# Designing a minibinder for the YcgL domain of IL1825

How can a small helical protein cover exposed hydrophobic side chains while also satisfying the charges and backbone groups around them? That is the problem posed by this site on the YcgL domain-containing protein IL1825 from *Idiomarina loihiensis*, a surface built mainly of strands and loops.

The target sequence is: MLCDVYRSSKKADTYLYLPHGNEFTDVPDVLLGQFGRAEKVLTINLANREQLARLTVEKLQQHLHNDGFYLQLPPKREELQVNVNK

The starting 91-residue minibinder is: SNLSPEELLGLSPEMLLIMLLDEENGKRMMKIVAKMSEEQIDMLARRIVYGMVRFGIDPEEVLSMIRENVDSKRVELFLKLVEKYVKEVSQ

A model of the two together, with the target as the first chain:
């Protein structure tokens, strides 16, 4: 039920989730190249919550089970706001 | 590893909420808040409330986590600022 979260060195507001203690072996090399250095920023406990911000815990667990990782990209609205007014 | 105030403020509003609402990481955030300047605390409070509104997070979840962990004047200031901004977006 623990999940490690890593921040991308190359892409703003981009995070990679792995089951706690897992290495990056299941992450495609192309993705790692675009992600850059992965800096662990937190480990979260999924047991006591149903929702992360945009994503349910159930959905995150499906990604971790099926793919071995989950890539969280910035929301489209933040990208539009950066281009339009910030 | 522990984040500096600058590193914490560099996290997206989405990640700040994920951190705050995790029991252990919420406590770690309050320890970092205790080391922040008042300006940094205001910036963090604004980003938390922005994320709360944007991602549809119940204000009481945010406020209760902070209230349970008030242990310094700076965390008390943080709570007051978050309460203020929650009230402003609720009008």
């Amino acid at each position: 039920m623990l999940c490690d979260v890593y921040r991308s060195s190359k892409k703003a507001d981009t995070y990679l989730y792995l089951p706690h203690g897992n290495e990056f072996t299941d992450v495609p090399d192309v993705l790692l190249g675009q992600f850059g250095r992965a800096e662990k920023v937190l480990t979260i406990n999924l047991a006591n919550r149903e929702q992360l911000a945009r994503l349910t815990v159930e959905k995150l667990q499906q990604h971790l089970h099926n793919d071995g990782f989950y890539l969280q990209l910035p929301p489209k609205r933040e990208e539009l706001q950066v281009n339009v007014n910030k | 590893s522990n984040l500096s105030p600058e590193e914490l403020l560099g996290l997206s509003p989405e990640m700040l909420l994920i951190m705050l609402l995790d029991e252990e990481n919420g406590k770690r955030m309050m320890k970092i808040v205790a080391k922040m300047s008042e300006e940094q605390i205001d910036m963090l409070a604004r980003r938390i409330v922005y994320g709360m509104v944007r991602f549809g997070i119940d204000p009481e979840e945010v406020l209760s986590m902070i209230r349970e962990n008030v242990d310094s004047k700076r965390v008390e200031l943080f709570l007051k600022l978050v309460e203020k901004y929650v009230k402003e977006v609720s009008q």

All structures and binding effects here are predictions, and experiments might show otherwise. Each variant is made from, and compared with, the best design so far, called the template.

## 1. Met15Ile + Asn25Gly

What happens with Met15Ile in helix 2 and Asn25Gly in helix 3?

Predicted binding is reduced, so the template stays. Binder Met15 lies against target Val5, Tyr15 and Leu42, whereas isoleucine reaches only the tyrosine. Binder Gly25 gives up asparagine's hydrogen bond to the target Thr43 backbone and most of its contact with Leu42. Either mutation, or both, could be responsible.

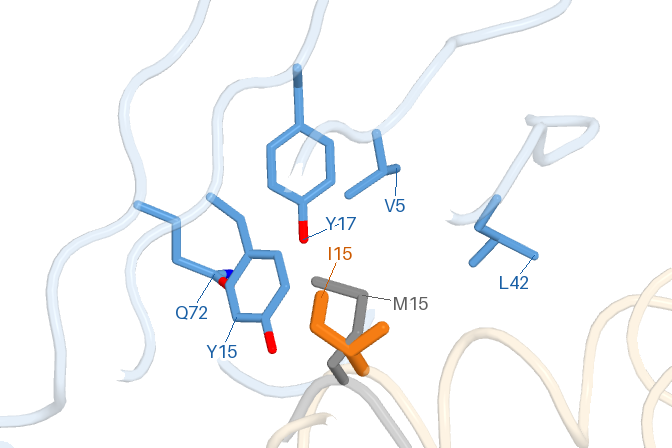
Met15Ile beside target Val5, Tyr15 and Leu42, with the old side chain gray, the new one orange and target residues blue. Dashes in these pictures mark polar contacts in a single prediction; a bond that most other predictions lack is treated as absent in the text.

## 2. Arg54Lys

Does exchanging one positive side chain for another in helix 4 matter?

Arg54Lys leaves predicted binding about the same and is not kept. The binder's arginine only grazes target Pro75, while lysine rests against it and hydrogen-bonds to the target Arg77 backbone. These added contacts bring no evident net benefit.

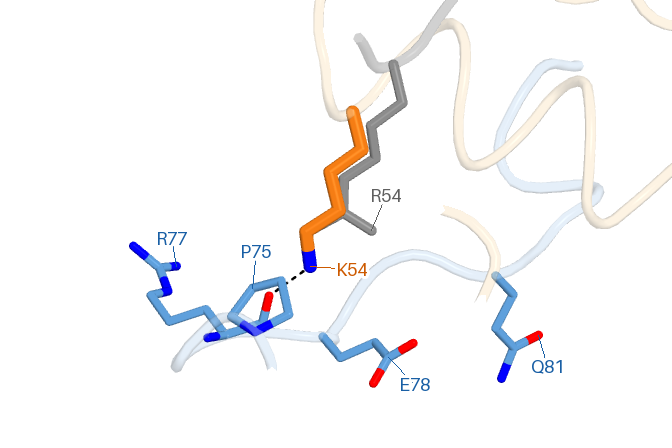
Arg54Lys near target Pro75 and Arg77.

## 3. Ile18Glu + Phe55Tyr

What comes of adding a charge in helix 2 and a hydroxyl in helix 4?

Ile18Glu + Phe55Tyr is predicted to boost binding slightly and becomes the template. Binder Ile18 touched target Ile44 and Leu52. Glutamate keeps the Leu52 contact, forms a salt bridge with target Arg49 and hydrogen-bonds to the Ala53 backbone, a plausible match for this loop. Binder Tyr55 still covers target Ala53 and Arg54 but leaves Pro75. This variant cannot separate the two contributions.

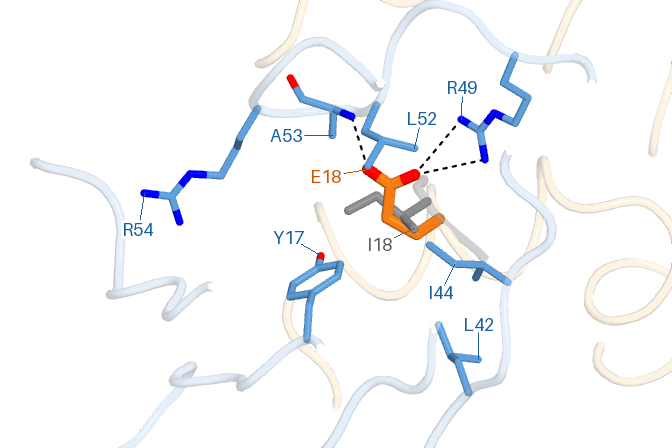
Ile18Glu among target Ile44, Arg49, Leu52 and Ala53.

## 4. Arg54Lys

How does Arg54Lys fare on the new template?

Predicted affinity is lower, and arginine stays. Binder Arg54 now lies along target Glu79 and Leu80, forming a salt bridge with the glutamate, while lysine contacts only target Pro75. Unlike in variant 2, the mutation removes a charge pair, which may explain the difference.

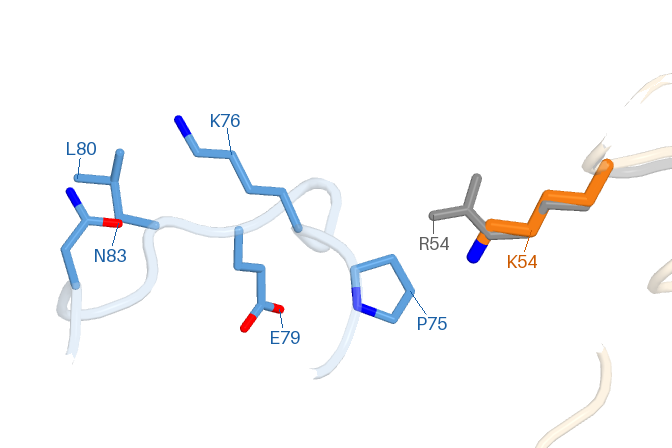
Arg54Lys near target Pro75, Glu79 and Leu80.

## 5. Met15Ile

What does Met15Ile do on its own?

Predicted binding is improved, and the mutation joins the template. Methionine touched target Val5, Tyr15, Tyr17 and Leu42, and isoleucine retains only Tyr15. Nearby, however, binder Ser12 gains hydrogen bonds to target Asp13 and Tyr15, and the binder's Gly10 backbone gains one to target Arg7. The shorter side chain may let this stretch settle more favorably. The result casts suspicion on Asn25Gly in variant 1, although the templates differ.

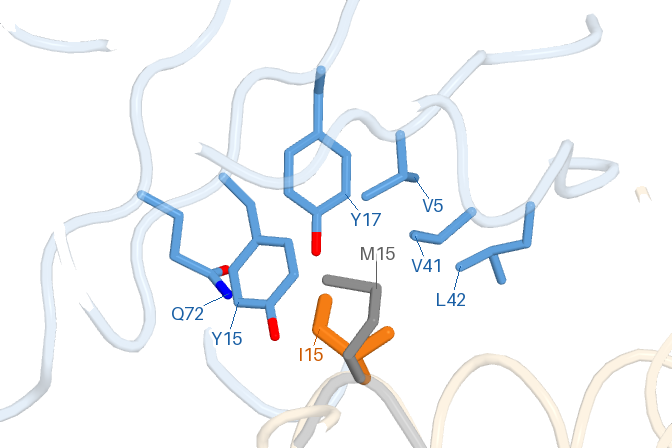
Met15Ile among target Val5, Tyr15, Tyr17 and Leu42.

## 6. Tyr55Phe

What if binder position 55 loses its hydroxyl again?

With Tyr55Phe, predicted binding is essentially unchanged, so tyrosine remains. Both rings sit against target Ala53 and Arg54. The hydroxyl seems dispensable, which points to Ile18Glu as the likelier source of the slight gain in variant 3.

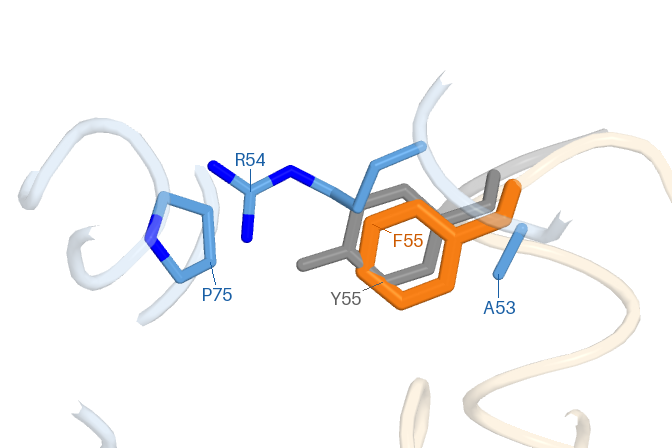
Tyr55Phe beside target Ala53, Arg54 and Pro75.

## 7. Arg54Glu

What is the effect of reversing the charge at binder position 54?

Arg54Glu gives similar predicted affinity and is not adopted. In this template the arginine pairs with target Glu78, and glutamate pairs with target Arg77 instead. Because this stretch offers both charges, one salt bridge may stand in for another. Elsewhere, binder Glu18 trades its bonds to target Arg49 and Ala53 for a hydrogen bond to Tyr17.

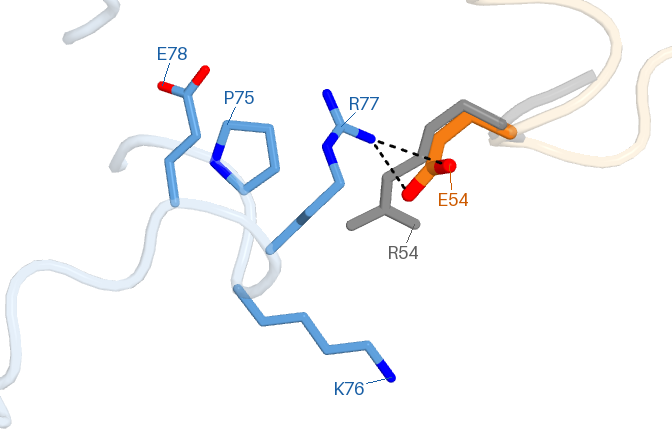
Arg54Glu near target Arg77 and Glu78.

## 8. Ile15Tyr

How does the interface respond to an aromatic ring at binder position 15?

Ile15Tyr is predicted to diminish binding greatly, and the template stands. Isoleucine rests on target Tyr15, but the mutant cannot be placed reliably on the target, so its contacts are unknown. The rigid ring may be too bulky for a space that accepts isoleucine or flexible methionine.

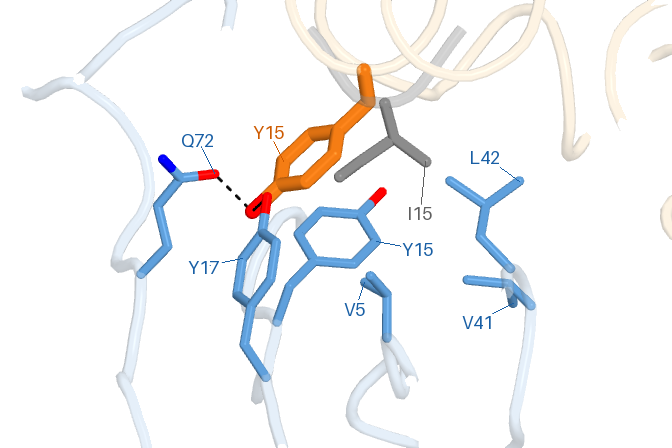
Ile15Tyr with target Val5, Tyr15, Tyr17 and Leu42.

## 9. Gly10Tyr + Leu11Val

What follows from a larger residue at the end of helix 1 and a smaller one in the next loop?

Predicted affinity is far lower for Gly10Tyr + Leu11Val, and neither is kept. Binder position 10 loses its backbone hydrogen bond to target Arg7, and valine loses leucine's contact with target Val41. Both new residues merely brush the target, and the binder shifts position. This corner may help seat the binder, though the loss cannot be assigned to either mutation alone.

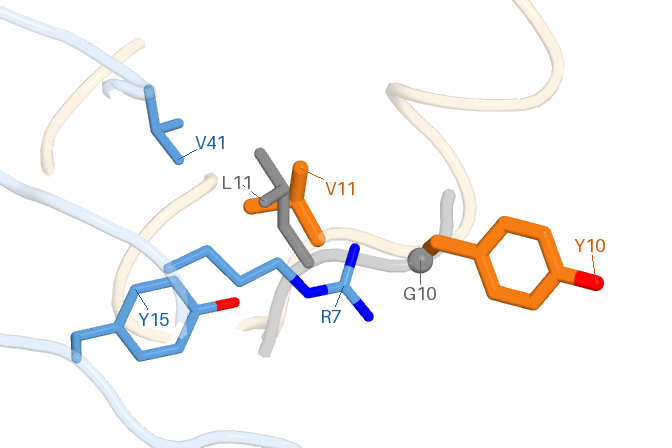
Gly10Tyr + Leu11Val beside target Arg7, Tyr15 and Val41.

## 10. Arg54Lys

What does Arg54Lys do with binder Ile15 in place?

It is predicted to diminish binding and is set aside. Arginine's salt bridge and packing with target Glu78 give way to a lysine contact with Pro75. As in variant 4, keeping the charge does not keep the pairing, perhaps because lysine lacks arginine's reach and broad guanidinium group.

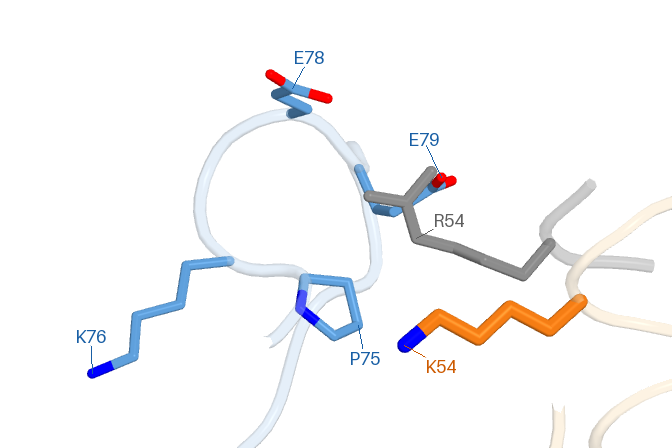
Arg54Lys near target Pro75 and Glu78.

## 11. Tyr50Thr

What happens when a ring in helix 4 gives way to a small polar side chain?

Tyr50Thr leaves predicted binding about level, and the template is retained. Binder Tyr50 leans on target Val82, while threonine finds no lasting partner. That contact apparently contributes little.

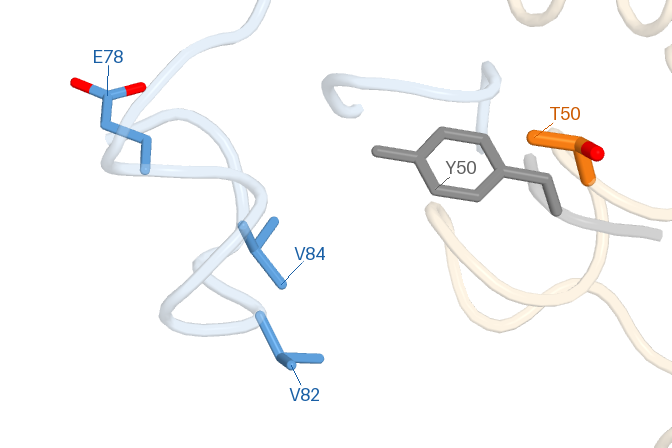
Tyr50Thr near target Glu78, Val82 and Val84.

## 12. Leu21Gln + Arg54His

How do Leu21Gln in helix 2 and Arg54His in helix 4 fare together?

Predicted binding is reduced, so both are dropped. Binder Leu21 only skims target Arg49, whereas Gln21 hydrogen-bonds to it through the binder backbone. Binder His54 hydrogen-bonds to target Glu79, but the salt bridge to Glu78 is gone, as are binder Glu18's bonds to target Arg49 and Ala53. A cost from mostly neutral histidine would fit the lysine results, but neither mutation is isolated.

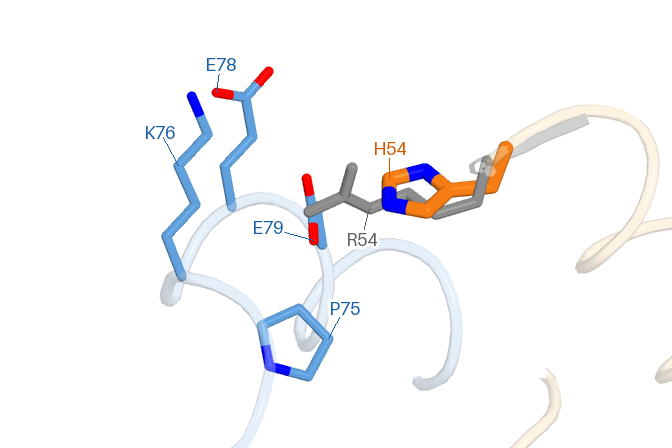
Arg54His near target Glu78 and Glu79.

## 13. Met19Trp

What does a large ring do at position 19 of helix 2?

Predicted affinity hardly moves with Met19Trp, and methionine stays. Methionine makes only glancing contact with target Leu42. Tryptophan covers target Val41 and Leu42 and hydrogen-bonds to the Val41 backbone. Binder Asn25 meanwhile loses its contact with that leucine, which may offset the gain.

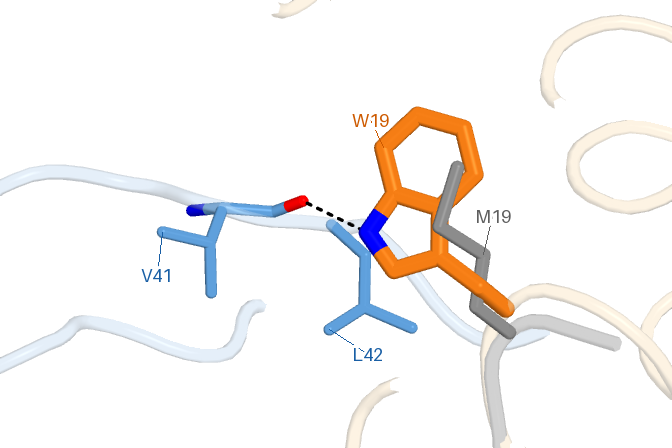
Met19Trp beside target Val41 and Leu42.

## 14. Glu18Thr

What if binder position 18 becomes short and neutral?

Glu18Thr sharply reduces predicted binding and is discarded. Glutamate lies against target Leu52 and Ala53, pairs with Arg49 and hydrogen-bonds to the Ala53 backbone. Threonine touches only target Ile44. Since the original isoleucine also reached target Leu52, losing hold of this loop probably matters more than losing the charge alone.

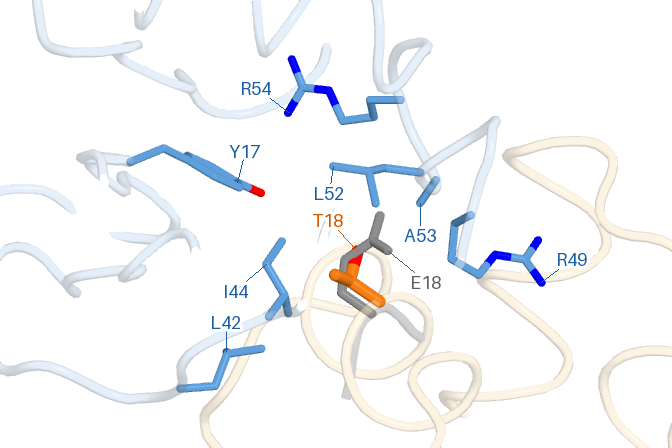
Glu18Thr among target Ile44, Arg49, Leu52 and Ala53.

## 15. Met30Ala

What comes of trimming a methionine in helix 3?

Met30Ala is predicted to boost binding and enters the template. Neither side chain makes sustained contact with the target, so the contacts do not explain the gain. An effect on the binder's own helix packing is possible.

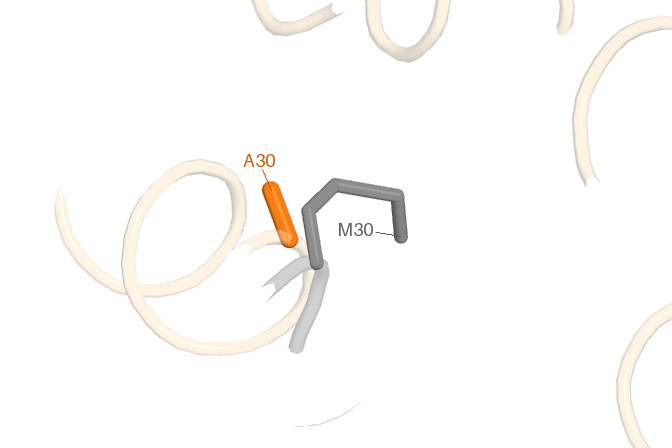
Met30Ala, with no target residue close enough to draw.

## 16. Glu14Ser

What happens when serine replaces glutamate at position 14 of helix 2?

Predicted affinity is higher with Glu14Ser, which is carried forward. Serine gives up the salt bridge to target Arg54 but still touches that residue and hydrogen-bonds to target Gln72. Binder Ile15 and Met19 gain contact with target Leu42, and binder Leu17 with target Ala53, suggesting that a smaller side chain lets helix 2 sit closer. The gain comes even though binder Arg54 also loses a salt bridge, in this template to target Glu79.

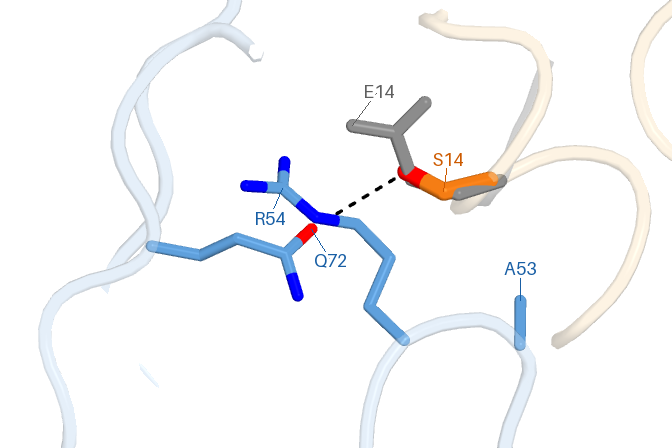
Glu14Ser beside target Ala53, Arg54 and Gln72.

## What this target wants from a binder

The best design carries Glu14Ser + Met15Ile + Ile18Glu + Met30Ala + Phe55Tyr. Its predicted binding is greatly improved over the start, and its interface is modelled with confidence.

Its sequence is: SNLSPEELLGLSPSILLEMLLDEENGKRMAKIVAKMSEEQIDMLARRIVYGMVRYGIDPEEVLSMIRENVDSKRVELFLKLVEKYVKEVSQ

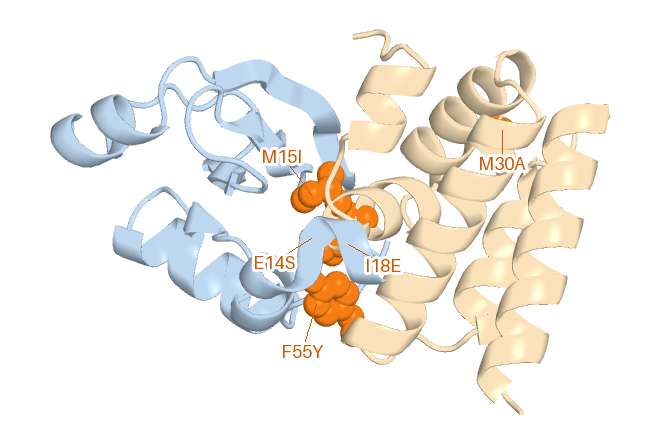
The final complex, with the target pale blue, the binder pale orange and side chains that differ from the start as orange spheres.

The predictions favor an interface centered on the binder's helix 2: a small hydrogen-bonding serine at 14 facing target Gln72, a compact hydrophobic isoleucine at 15 against target Tyr15 and Leu42, and glutamate at 18 reaching target Leu52 and the Ala53 backbone. That glutamate's salt bridge to target Arg49 comes and goes, and is absent from the final model.

Around this core, binder Leu11 covers target Val41, binder Ser12 bonds to target Asp13 and Tyr15, and binder Asp22, Asn25 and Arg28 hydrogen-bond to the backbone of a target strand. Phenylalanine and tyrosine serve about equally at binder position 55, and alanine is favored over methionine at 30, away from the interface. At binder position 54, arginine or glutamate is the safer choice, although the final design forms no salt bridge there.

The predictions argue against tyrosine at binder position 15, threonine at 18 and Gly10Tyr + Leu11Val, and less strongly against lysine at 54 and the pairs containing Asn25Gly or Arg54His. Extra contacts alone, as with binder Trp19, do not ensure higher predicted affinity.